Biochemist: The target is the glucose-specific PTS EIIA domain of Staphylococcus aureus: DPVFAQKMMGEGFGINPTEGEVVSPIAGRVDNVFPTKHAIGLKADNGLELLVHIGLDTVQLDGEGFEVLVSSGDEVNVGDPLVRFNLEFINNNAKSVISPIIITN

The starting antibody Fv is: VH: QVQLQQSGPRLVRPSQTLSLTCAISGDSVKNVTAPWSWIRQSPSRGLEWLGRTGTLLDKSNDYAVSVKSRITVNPDTSRNQFTLQLNSVTPEDTALYYCAREPLYSFFPSNADNYWGQGTLVTVSS VL: QSALTQPASVSGSPGQSITISCTGTSSDIGRYDSLSWYQQHPDKAPKVLLYEVNKRASGVSSRFSGSKSGNTASLTISGLQAEDQADYHCSSYDRFIRLVFGGGTKLTVL

Backbone model:
């Protein structure tokens, strides 16, 4: 989706995970883990609020295929693991494993 | 500041299609994180979510089971608005209809405000 | 029938505190922190008071507070004022990620 790609480049970026793991792009804190485990809210030390959304069209999976490695309130550094997921499952049951990171403020 | 402005008829005859429009200013109908929805209110059922547009992250529209066979919600990017189309209405569809921005990912303050249109009272009657 | 259960009415006197409950299930209120409270005056659209259980929307008085225990959420209004007389609604997402509402509570300030 060209509109999606343009907005992602301007207000965030996408990750194409190859090993079924998404790590923190920032140093900061975990503000929220969405119950369906497909999304995590992060607050960076510099005040940026980030939504890490695992894959596309993944809210509907209701947590199947995800293993969240952090809890609300945890401190994280760049590269710390946030979520592991079954790459094959997500590729077969959702639109994409491309995982947008959205700056929400 | 986000504002939602509704328009559409207030009287619809039974078996016809109810159509309402919600114009958005201060945000985009093709929002990355927040769905746009229709909610109605009646004395007998209270507030009732009817359905939503998808977002760029989760693009499928979704609708309440009770109206799924009769409802369509469509974004219109060129006019930055979205519409409700409810087919085959009956007097039970008489209600005050609202459009709103849903708080799906509202756990950040910057994404927390939940905006509603002004409401449109639609009467379904002969 | 509403997906979330609220008392139909509550009353209180100016200066008192009152609490409105909102009860769901382990598949909605018990699972998600997406619980919101709305205030609705006659002939007006609902206005968000609280989101995410206990966070106040912009401009909302600290007299409004929220909490959740298990499958039941509570809105507490302290220092009750005449202007608080309104309908109050709770909402949450359900297991299908659809927005559900309580039946509403009419608050009367005597």
């Amino acid at each position: 989706d060209p509109v999606f790609a343009q907005k992602m480049m301007g207000e965030g970026f996408g990750i194409n995970p190859t090993e079924g793991e998404v790590v923190s792009p920032i140093a900061g804190r975990v503000d929220n883990v969405f119950p369906t485990k497909h999304a995590i809210g992060l607050k960076a030390d510099n005040g940026l609020e980030l939504l890490v959304h695992i894959g596309l069209d993944t809210v509907q999976l209701d947590g199947e295929g995800f293993e969240v490695l952090v809890s609300s309130g945890d401190e994280v550094n760049v590269g710390d693991p946030l979520v592991r997921f079954n790459l094959e499952f997500i590729n077969n049951n959702a639109k994409s494993v491309i995982s947008p990171i959205i700056i929400t403020n | 500041q986000v504002q939602l402005q509704q328009s559409g008829p207030r009287l619809v005859r039974p078996s016809q299609t109810l159509s309402l429009t919600c114009a958005i200013s201060g945000d985009s109908v093709k929002n990355v994180t927040a769905p746009w929805s229709w909610i109605r209110q009646s004395p007998s059922r209270g507030l009732e979510w009817l359905g939503r547009t998808g977002t760029l992250l989760d693009k499928s529209n979704d609708y309440a089971v009770s109206v799924k066979s009769r409802i369509t919600v469509n974004p219109d990017t060129s006019r930055n608005q979205f519409t409700l189309q409810l087919n085959s209405v009956t007097p039970e569809d008489t209600a005050l209809y609202y459009c709103a921005r849903e708080p799906l990912y509202s756990f950040f303050p910057s994404n927390a405000d939940n905006y509603w249109g002004q409401g449109t009272l639609v009467t379904v009657s002969s | 029938q509403s997906a979330l259960t609220q008392p139909a009415s509550v009353s209180g006197s100016p200066g008192q505190s009152i609490t409105i409950s909102c009860t769901g299930t382990s598949s909605d209120i018990g699972r998600y922190d997406s619980l919101s409270w709305y205030q609705q005056h006659p002939d007006k659209a609902p206005k968000v008071l609280l989101y995410e259980v206990n966070k106040r929307a912009s401009g909302v008085s600290s007299r409004f507070s929220g909490s959740k225990s298990g499958n039941t959420a509570s809105l507490t209004i302290s220092g009750l004022q005449a202007e608080d007389q309104a309908d109050y609604h709770c909402s949450s997402y359900d297991r299908f990620i659809r927005l559900v509402f309580g039946g509403g509570t009419k608050l009367t300030v005597l």

How does it sit?

Structural biologist: All structures and binding outcomes here come from computation, not experiment. Numbering is sequential along each chain; HC and LC mark heavy- and light-chain residues, and unmarked residues are the target's.

In CDR-H3, HC Y105, HC F107 and HC F108 cover a largely nonpolar patch around F34, G41 and L51. CDR-H2 hydrogen-bonds to H53 and the D57–V59 loop, while the light chain reaches P35 and D62.

Biochemist: What about HC L57→H + LC R31→H?

Structural biologist: The leucine contacts F4, H53 and P100, its backbone bonding to D57's; the arginine meets P35 and salt-bridges D62. Predicted binding is greatly reduced, and no reliable pose emerges. Histidine may replace neither nonpolar packing nor a full positive charge.

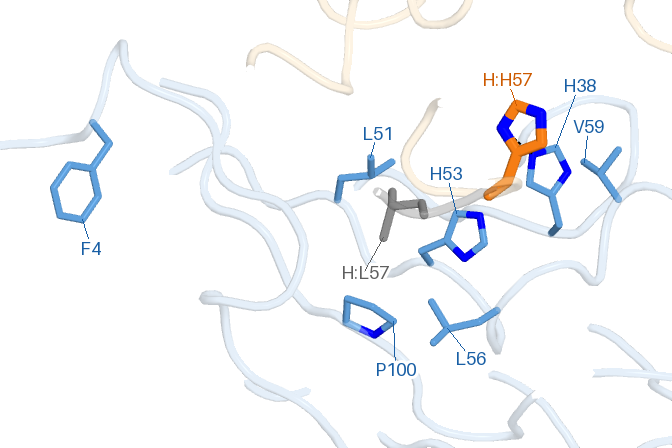
HC L57→H near F4, H53 and P100, with the old side chain gray, the new orange and target residues blue. Throughout, dashed lines are the polar contacts of just the one model drawn; the text counts only contacts that most of the models share.

Biochemist: And HC D58→L + HC K59→N + HC F108→R?

Structural biologist: The aspartate hydrogen-bonds to H53 and the T58–V59 backbone, the lysine meets D57 and K95, and the phenylalanine covers D31, G41, L42 and E49. This mutant is predicted to bind far worse, with uncertain placement. Leucine's inability to make those hydrogen bonds is one plausible cause.

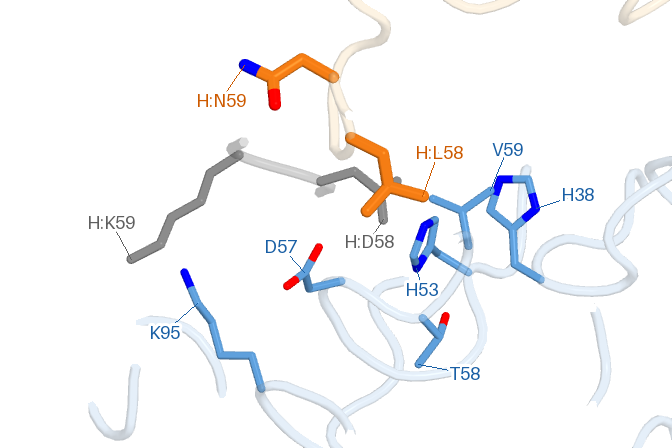
HC D58→L + HC K59→N beside H53, D57, T58, V59 and K95.

Biochemist: How about HC K59→S + HC P103→A + LC S34→Y?

Structural biologist: Only the lysine has steady contacts, lying against the likewise positive K95. Predicted binding is improved, making this the running best. HC S59 keeps the backbone hydrogen bond to D57 and adds another, while LC Y34 meets F34 and P35, although CDR-H2 releases F4 and K7. Less repulsion and new packing could both contribute.

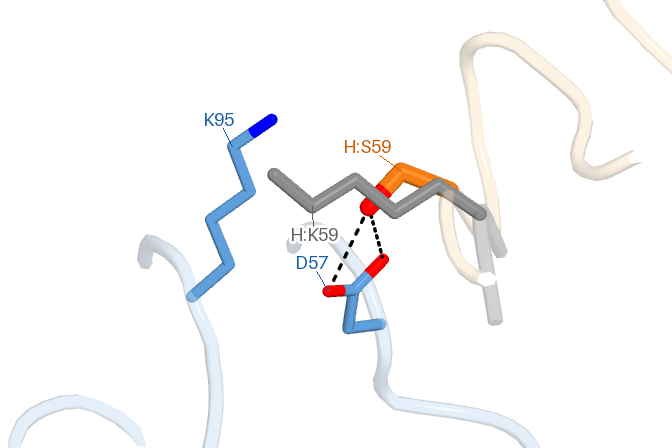
HC K59→S beside D57 and K95.

Biochemist: From there, HC T33→W + HC L104→M + HC F107→E + LC Y32→S?

Structural biologist: HC F107 covers N32, F34, G41 and L51, LC Y32 meets T36 and D62, and the others only graze the target. The set is predicted to be strongly deleterious. HC M104 gains F34, but HC E107 approaches D31, probably trading nonpolar packing for repulsion despite a hydrogen bond to N32.

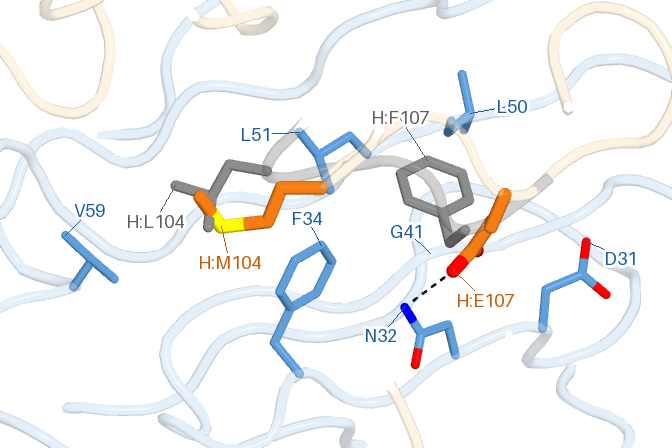
HC F107→E + HC L104→M near D31, N32, F34 and L51.

Biochemist: What of HC L104→E + HC F107→S + HC F108→P + HC N114→D?

Structural biologist: The phenylalanines supply the steady contacts here, HC F108 against D31 and E49. Predicted binding is essentially unchanged, and the running best stays. The pose shifts, both their replacements merely brush F34, and HC Y105 reaches V59. The contacts don't explain this tolerance.

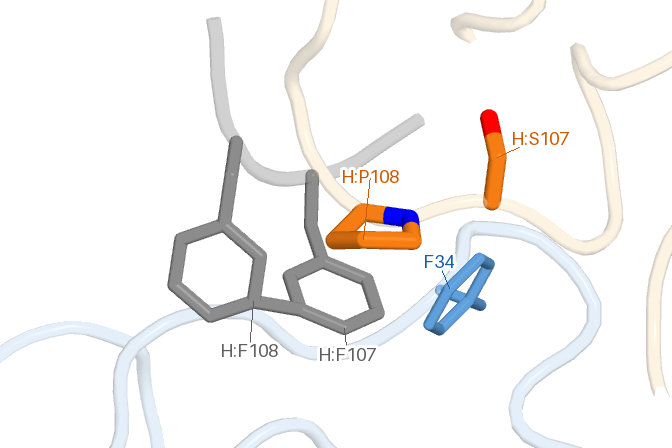
HC F108→P + HC F107→S near F34, with the old binder overlaid on the new pose.

Biochemist: And HC L104→A + HC D113→L + LC Y34→S?

Structural biologist: The tyrosine rests on F34 and P35, the leucine grazes F34, and the aspartate lacks steady contacts. This is predicted to destabilize the complex. None of the replacements engages the target, and HC Y105 loses its H38 and H53 hydrogen bonds in a shifted pose, which may explain the cost.

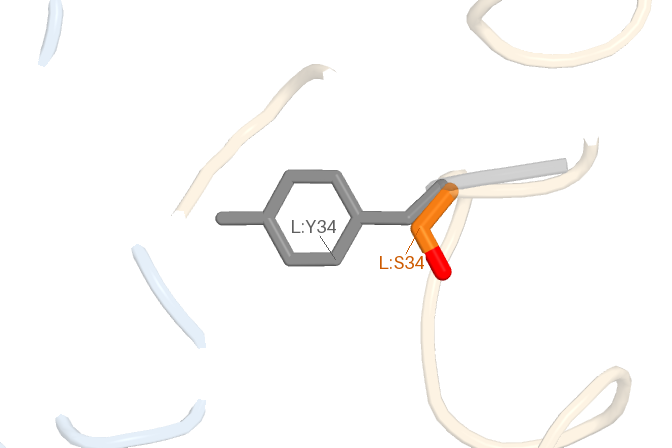
LC Y34→S, with the old binder overlaid on the new pose and no target residue close enough to draw.

Biochemist: What happens with HC L56→P + HC L104→R + HC F107→P + HC N111→G?

Structural biologist: HC F107 covers the F34 patch; the others skim target L56, F34 and T104, respectively. The mutant is predicted to bind worse. The antibody moves, putting HC P56 on M9 and HC P107 on F34, H38 and V59. The prolines may distort their loops.

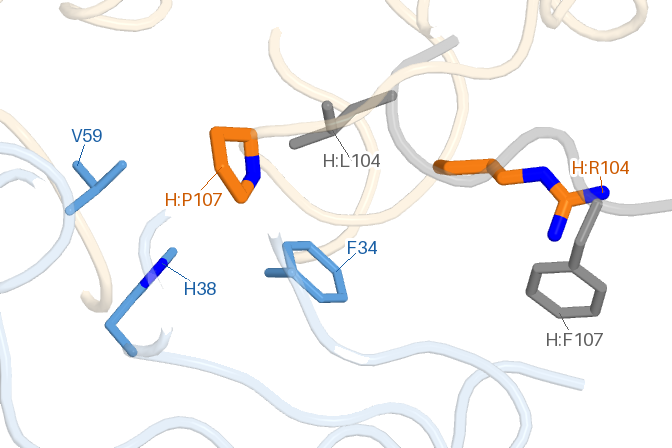
HC F107→P + HC L104→R near F34, H38 and V59, with the old binder overlaid on the new pose.

Biochemist: And HC P35→A + HC L104→P + LC Y34→A + LC R98→Y?

Structural biologist: Only LC Y34 has firm contacts, with F34 and P35. The combination is predicted to be neutral and isn't kept. Alanine loses those contacts, but the shifted pose brings HC T33 onto T104 and bonds HC F107's backbone to N32, perhaps compensating. The tyrosine thus seems dispensable here.

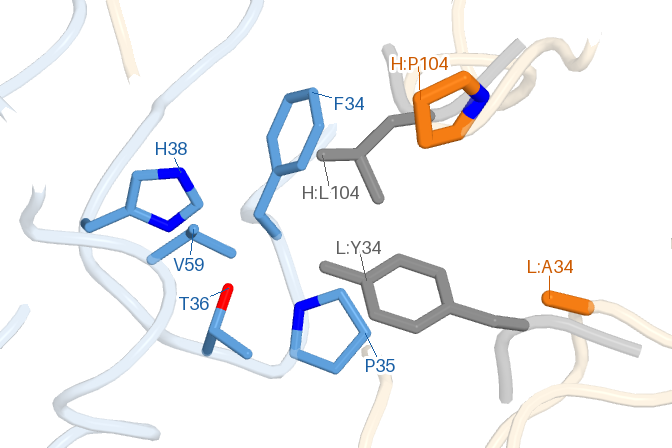
LC Y34→A + HC L104→P near F34, P35, T36 and H38.

Biochemist: How about HC A34→Y + HC L104→R + HC F107→S + HC F108→S?

Structural biologist: Again the phenylalanines provide the packing, around F34, L51 and E49. The changes are predicted to be tolerated, without displacing the running best. HC S107 hydrogen-bonds to T104 and HC S108 to E49, so polar contacts may offset the missing rings.

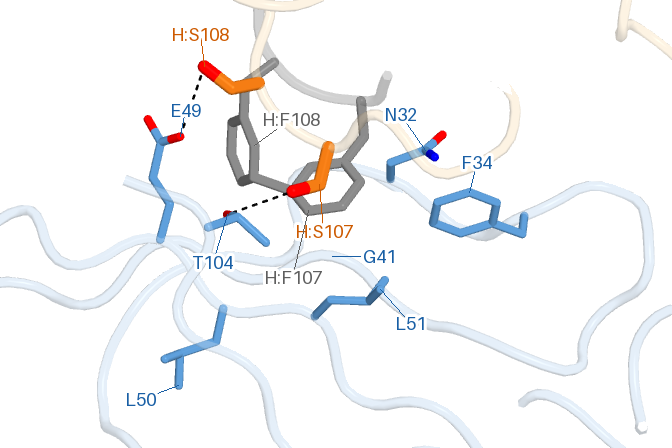
HC F107→S + HC F108→S near F34, E49, L51 and T104.

Biochemist: What about HC T33→I + HC S110→R + LC A57→P + LC Y93→F?

Structural biologist: The threonine grazes L51 and I102, the serine E49; neither light-chain residue has steady contacts. This is predicted to be slightly beneficial and becomes the running best. HC R110 salt-bridges E49, bonds to T104's backbone and touches N105; HC I33 meets L51, and LC F93 meets F34. Charge pairing and nonpolar packing may share the credit.

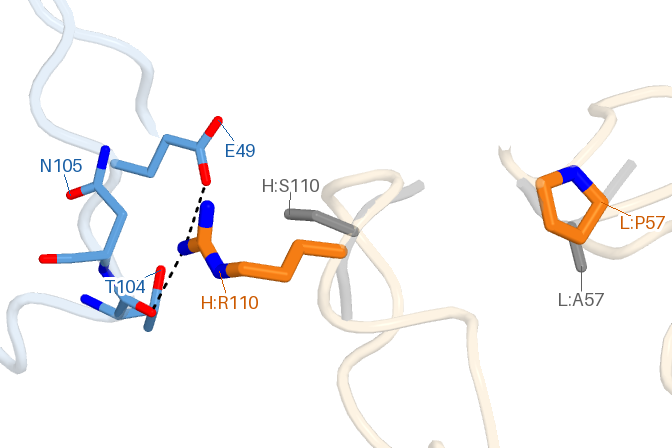
HC S110→R + LC A57→P, with E49, T104 and N105.

Biochemist: Then HC F107→W + LC F93→M?

Structural biologist: Both touch F34, and HC F107 also spans N32, A39 through G41, and L51. Predicted binding is slightly improved, so both carry forward. HC W107 covers N32, F34, G41 and L51, LC M93 only brushes F34, and LC R95 gains a salt bridge to D62, while HC Y105 releases H53. The broader ring or the new bridge might help.

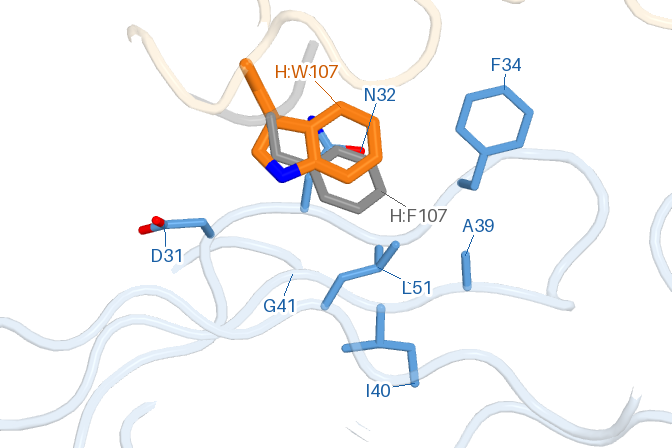
HC F107→W among N32, F34, G41 and L51.

Biochemist: And HC N31→S + HC V32→A + HC W107→P + HC F108→S?

Structural biologist: The asparagine has no steady partner, the valine contacts M8, M9 and I102, and the rings stretch from F34 to T104. Predicted binding is reduced. Alanine retains only M9, proline skims the surface, and HC S108's backbone bonds to E49. Lost packing or proline's backbone constraint could be responsible.

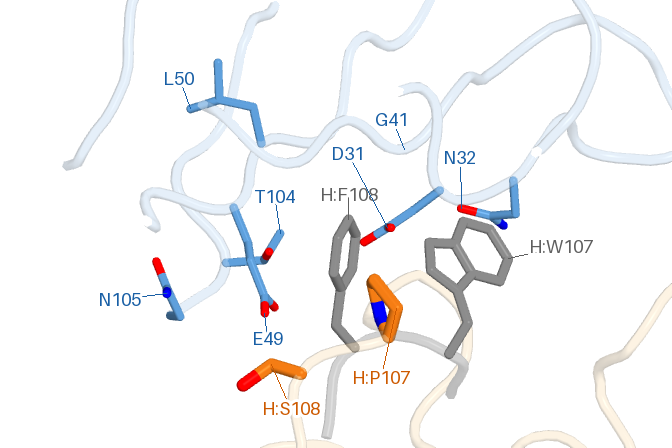
HC W107→P + HC F108→S near D31, N32, E49 and T104.

Biochemist: What of HC V32→M + HC L57→D + HC Y105→W + LC R31→V?

Structural biologist: The valine sits against M8, M9 and I102; the leucine against H53 and P100; the tyrosine against F34, H38, A39 and L51; the arginine against P35 and D62. This is predicted to be severely damaging, leaving no dependable pose. Both mutants altering HC L57 and LC R31 fare this way, implicating the pair without separating them.

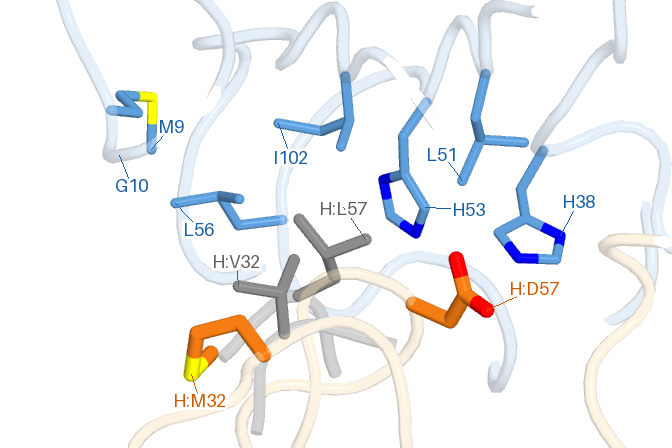
HC L57→D + HC V32→M near M9, L51, H53 and I102.

Biochemist: How about HC L56→I + HC F108→P + LC R95→S + LC I97→T?

Structural biologist: HC L56 touches M8, and HC F108 covers G41, E49 through L51, and T104. LC R95 pairs with D62, and LC I97 meets F34 and T36. Predicted binding is about unchanged, and nothing is kept. Contacts thin at every changed position, but a shift puts HC I33 on I102 and HC Y105 on H53, possibly compensating.

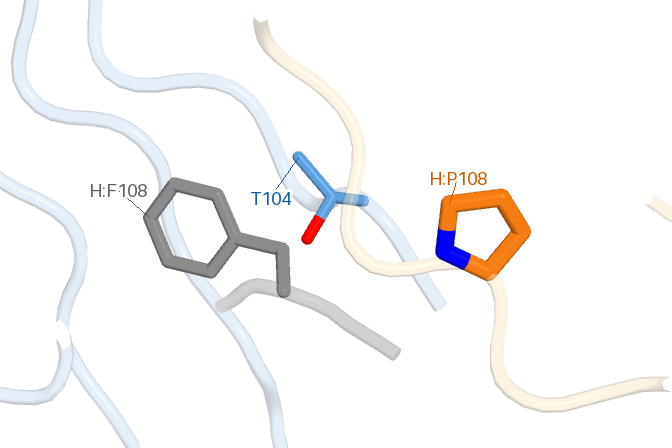
HC F108→P near T104, with the old binder overlaid on the new pose.

Biochemist: And HC V32→A + LC M93→F?

Structural biologist: The valine contacts M8, M9 and I102; the methionine grazes F34. The pair is predicted to be neutral, so the running best stands. Alanine keeps only M9, but LC F93 settles against F34, HC K30 against M8 and HC I33 against M9. Neighbors apparently cover for the smaller side chain.

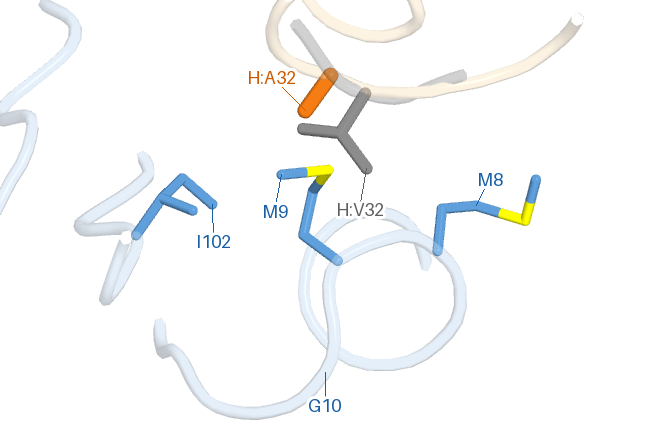
HC V32→A beside M8, M9, G10 and I102.

Biochemist: What about HC W107→I + HC R110→Q?

Structural biologist: The tryptophan covers N32, F34, G41 and L51; the arginine now touches just N105. The mutant is predicted to bind worse. Glutamine adds hydrogen bonds to T104, but isoleucine misses G41 and L51. That may matter, though serine's earlier tolerance there argues against a simple size rule.

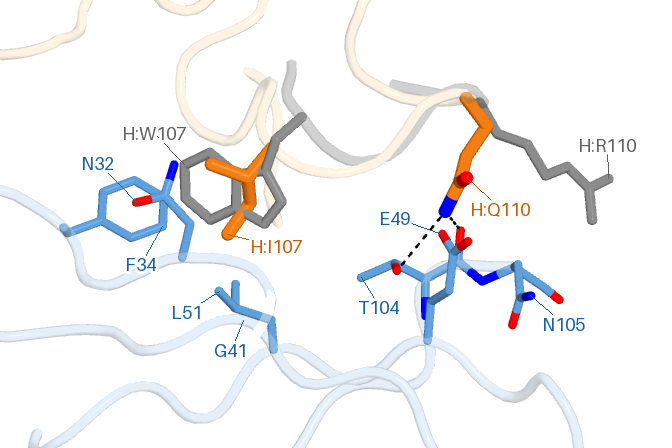
HC W107→I + HC R110→Q near F34, G41, L51, T104 and N105.

Biochemist: And HC L56→I + HC F108→P alone?

Structural biologist: As before, the leucine touches M8 and the phenylalanine the surface around E49 and L51. The pair is predicted to destabilize the complex. In a shifted pose, isoleucine meets V3 and M8, while proline disengages. Since the same pair is tolerated alongside LC R95→S + LC I97→T, those changes apparently offset its cost.

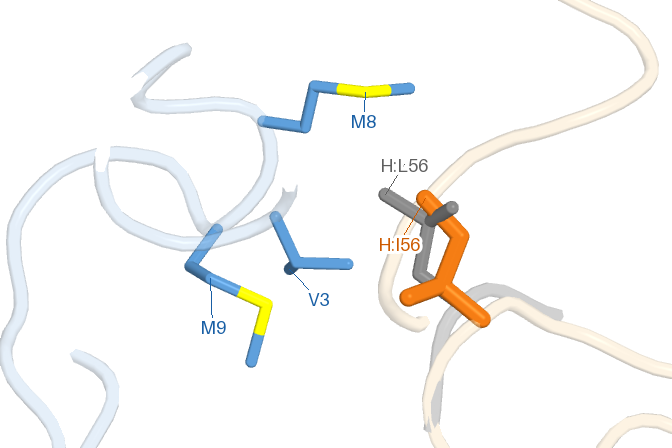
HC L56→I beside V3, M8 and M9.

Biochemist: Which design comes out best overall?

Structural biologist: The one carrying HC T33→I + HC K59→S + HC P103→A + HC F107→W + HC S110→R + LC S34→Y + LC A57→P + LC Y93→M. It is predicted to bind far better than the start, with moderate confidence in its interface.

Its sequence is: VH: QVQLQQSGPRLVRPSQTLSLTCAISGDSVKNVIAPWSWIRQSPSRGLEWLGRTGTLLDSSNDYAVSVKSRITVNPDTSRNQFTLQLNSVTPEDTALYYCAREALYSWFPRNADNYWGQGTLVTVSS VL: QSALTQPASVSGSPGQSITISCTGTSSDIGRYDYLSWYQQHPDKAPKVLLYEVNKRPSGVSSRFSGSKSGNTASLTISGLQAEDQADYHCSSMDRFIRLVFGGGTKLTVL

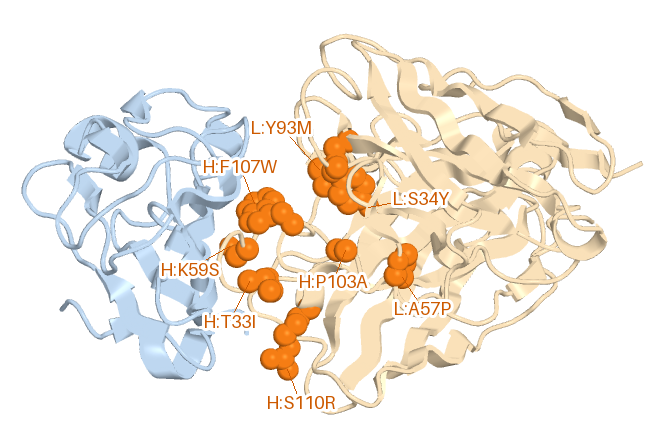
The final complex, with the target pale blue, the binder pale orange and side chains differing from the start as orange spheres.

Biochemist: So what does this target want?

Structural biologist: The predictions favor a CDR-H2 with nonpolar HC L57 against H53 and P100, HC D58 accepting hydrogen bonds from H53 and the T58–V59 backbone, and small, polar HC S59 beside D57. They favor aromatics at HC 105, 107 and 108 over the F34–L51 patch, although some combinations tolerate smaller residues at the latter two, and positive LC R31 and LC R95 near D62.

They disfavor mutants that strip CDR-H2's leucine or aspartate, or put glutamate or proline at HC 107, and suggest keeping positive charge away from K95. Because the changes come in groups, each single-position preference remains an inference.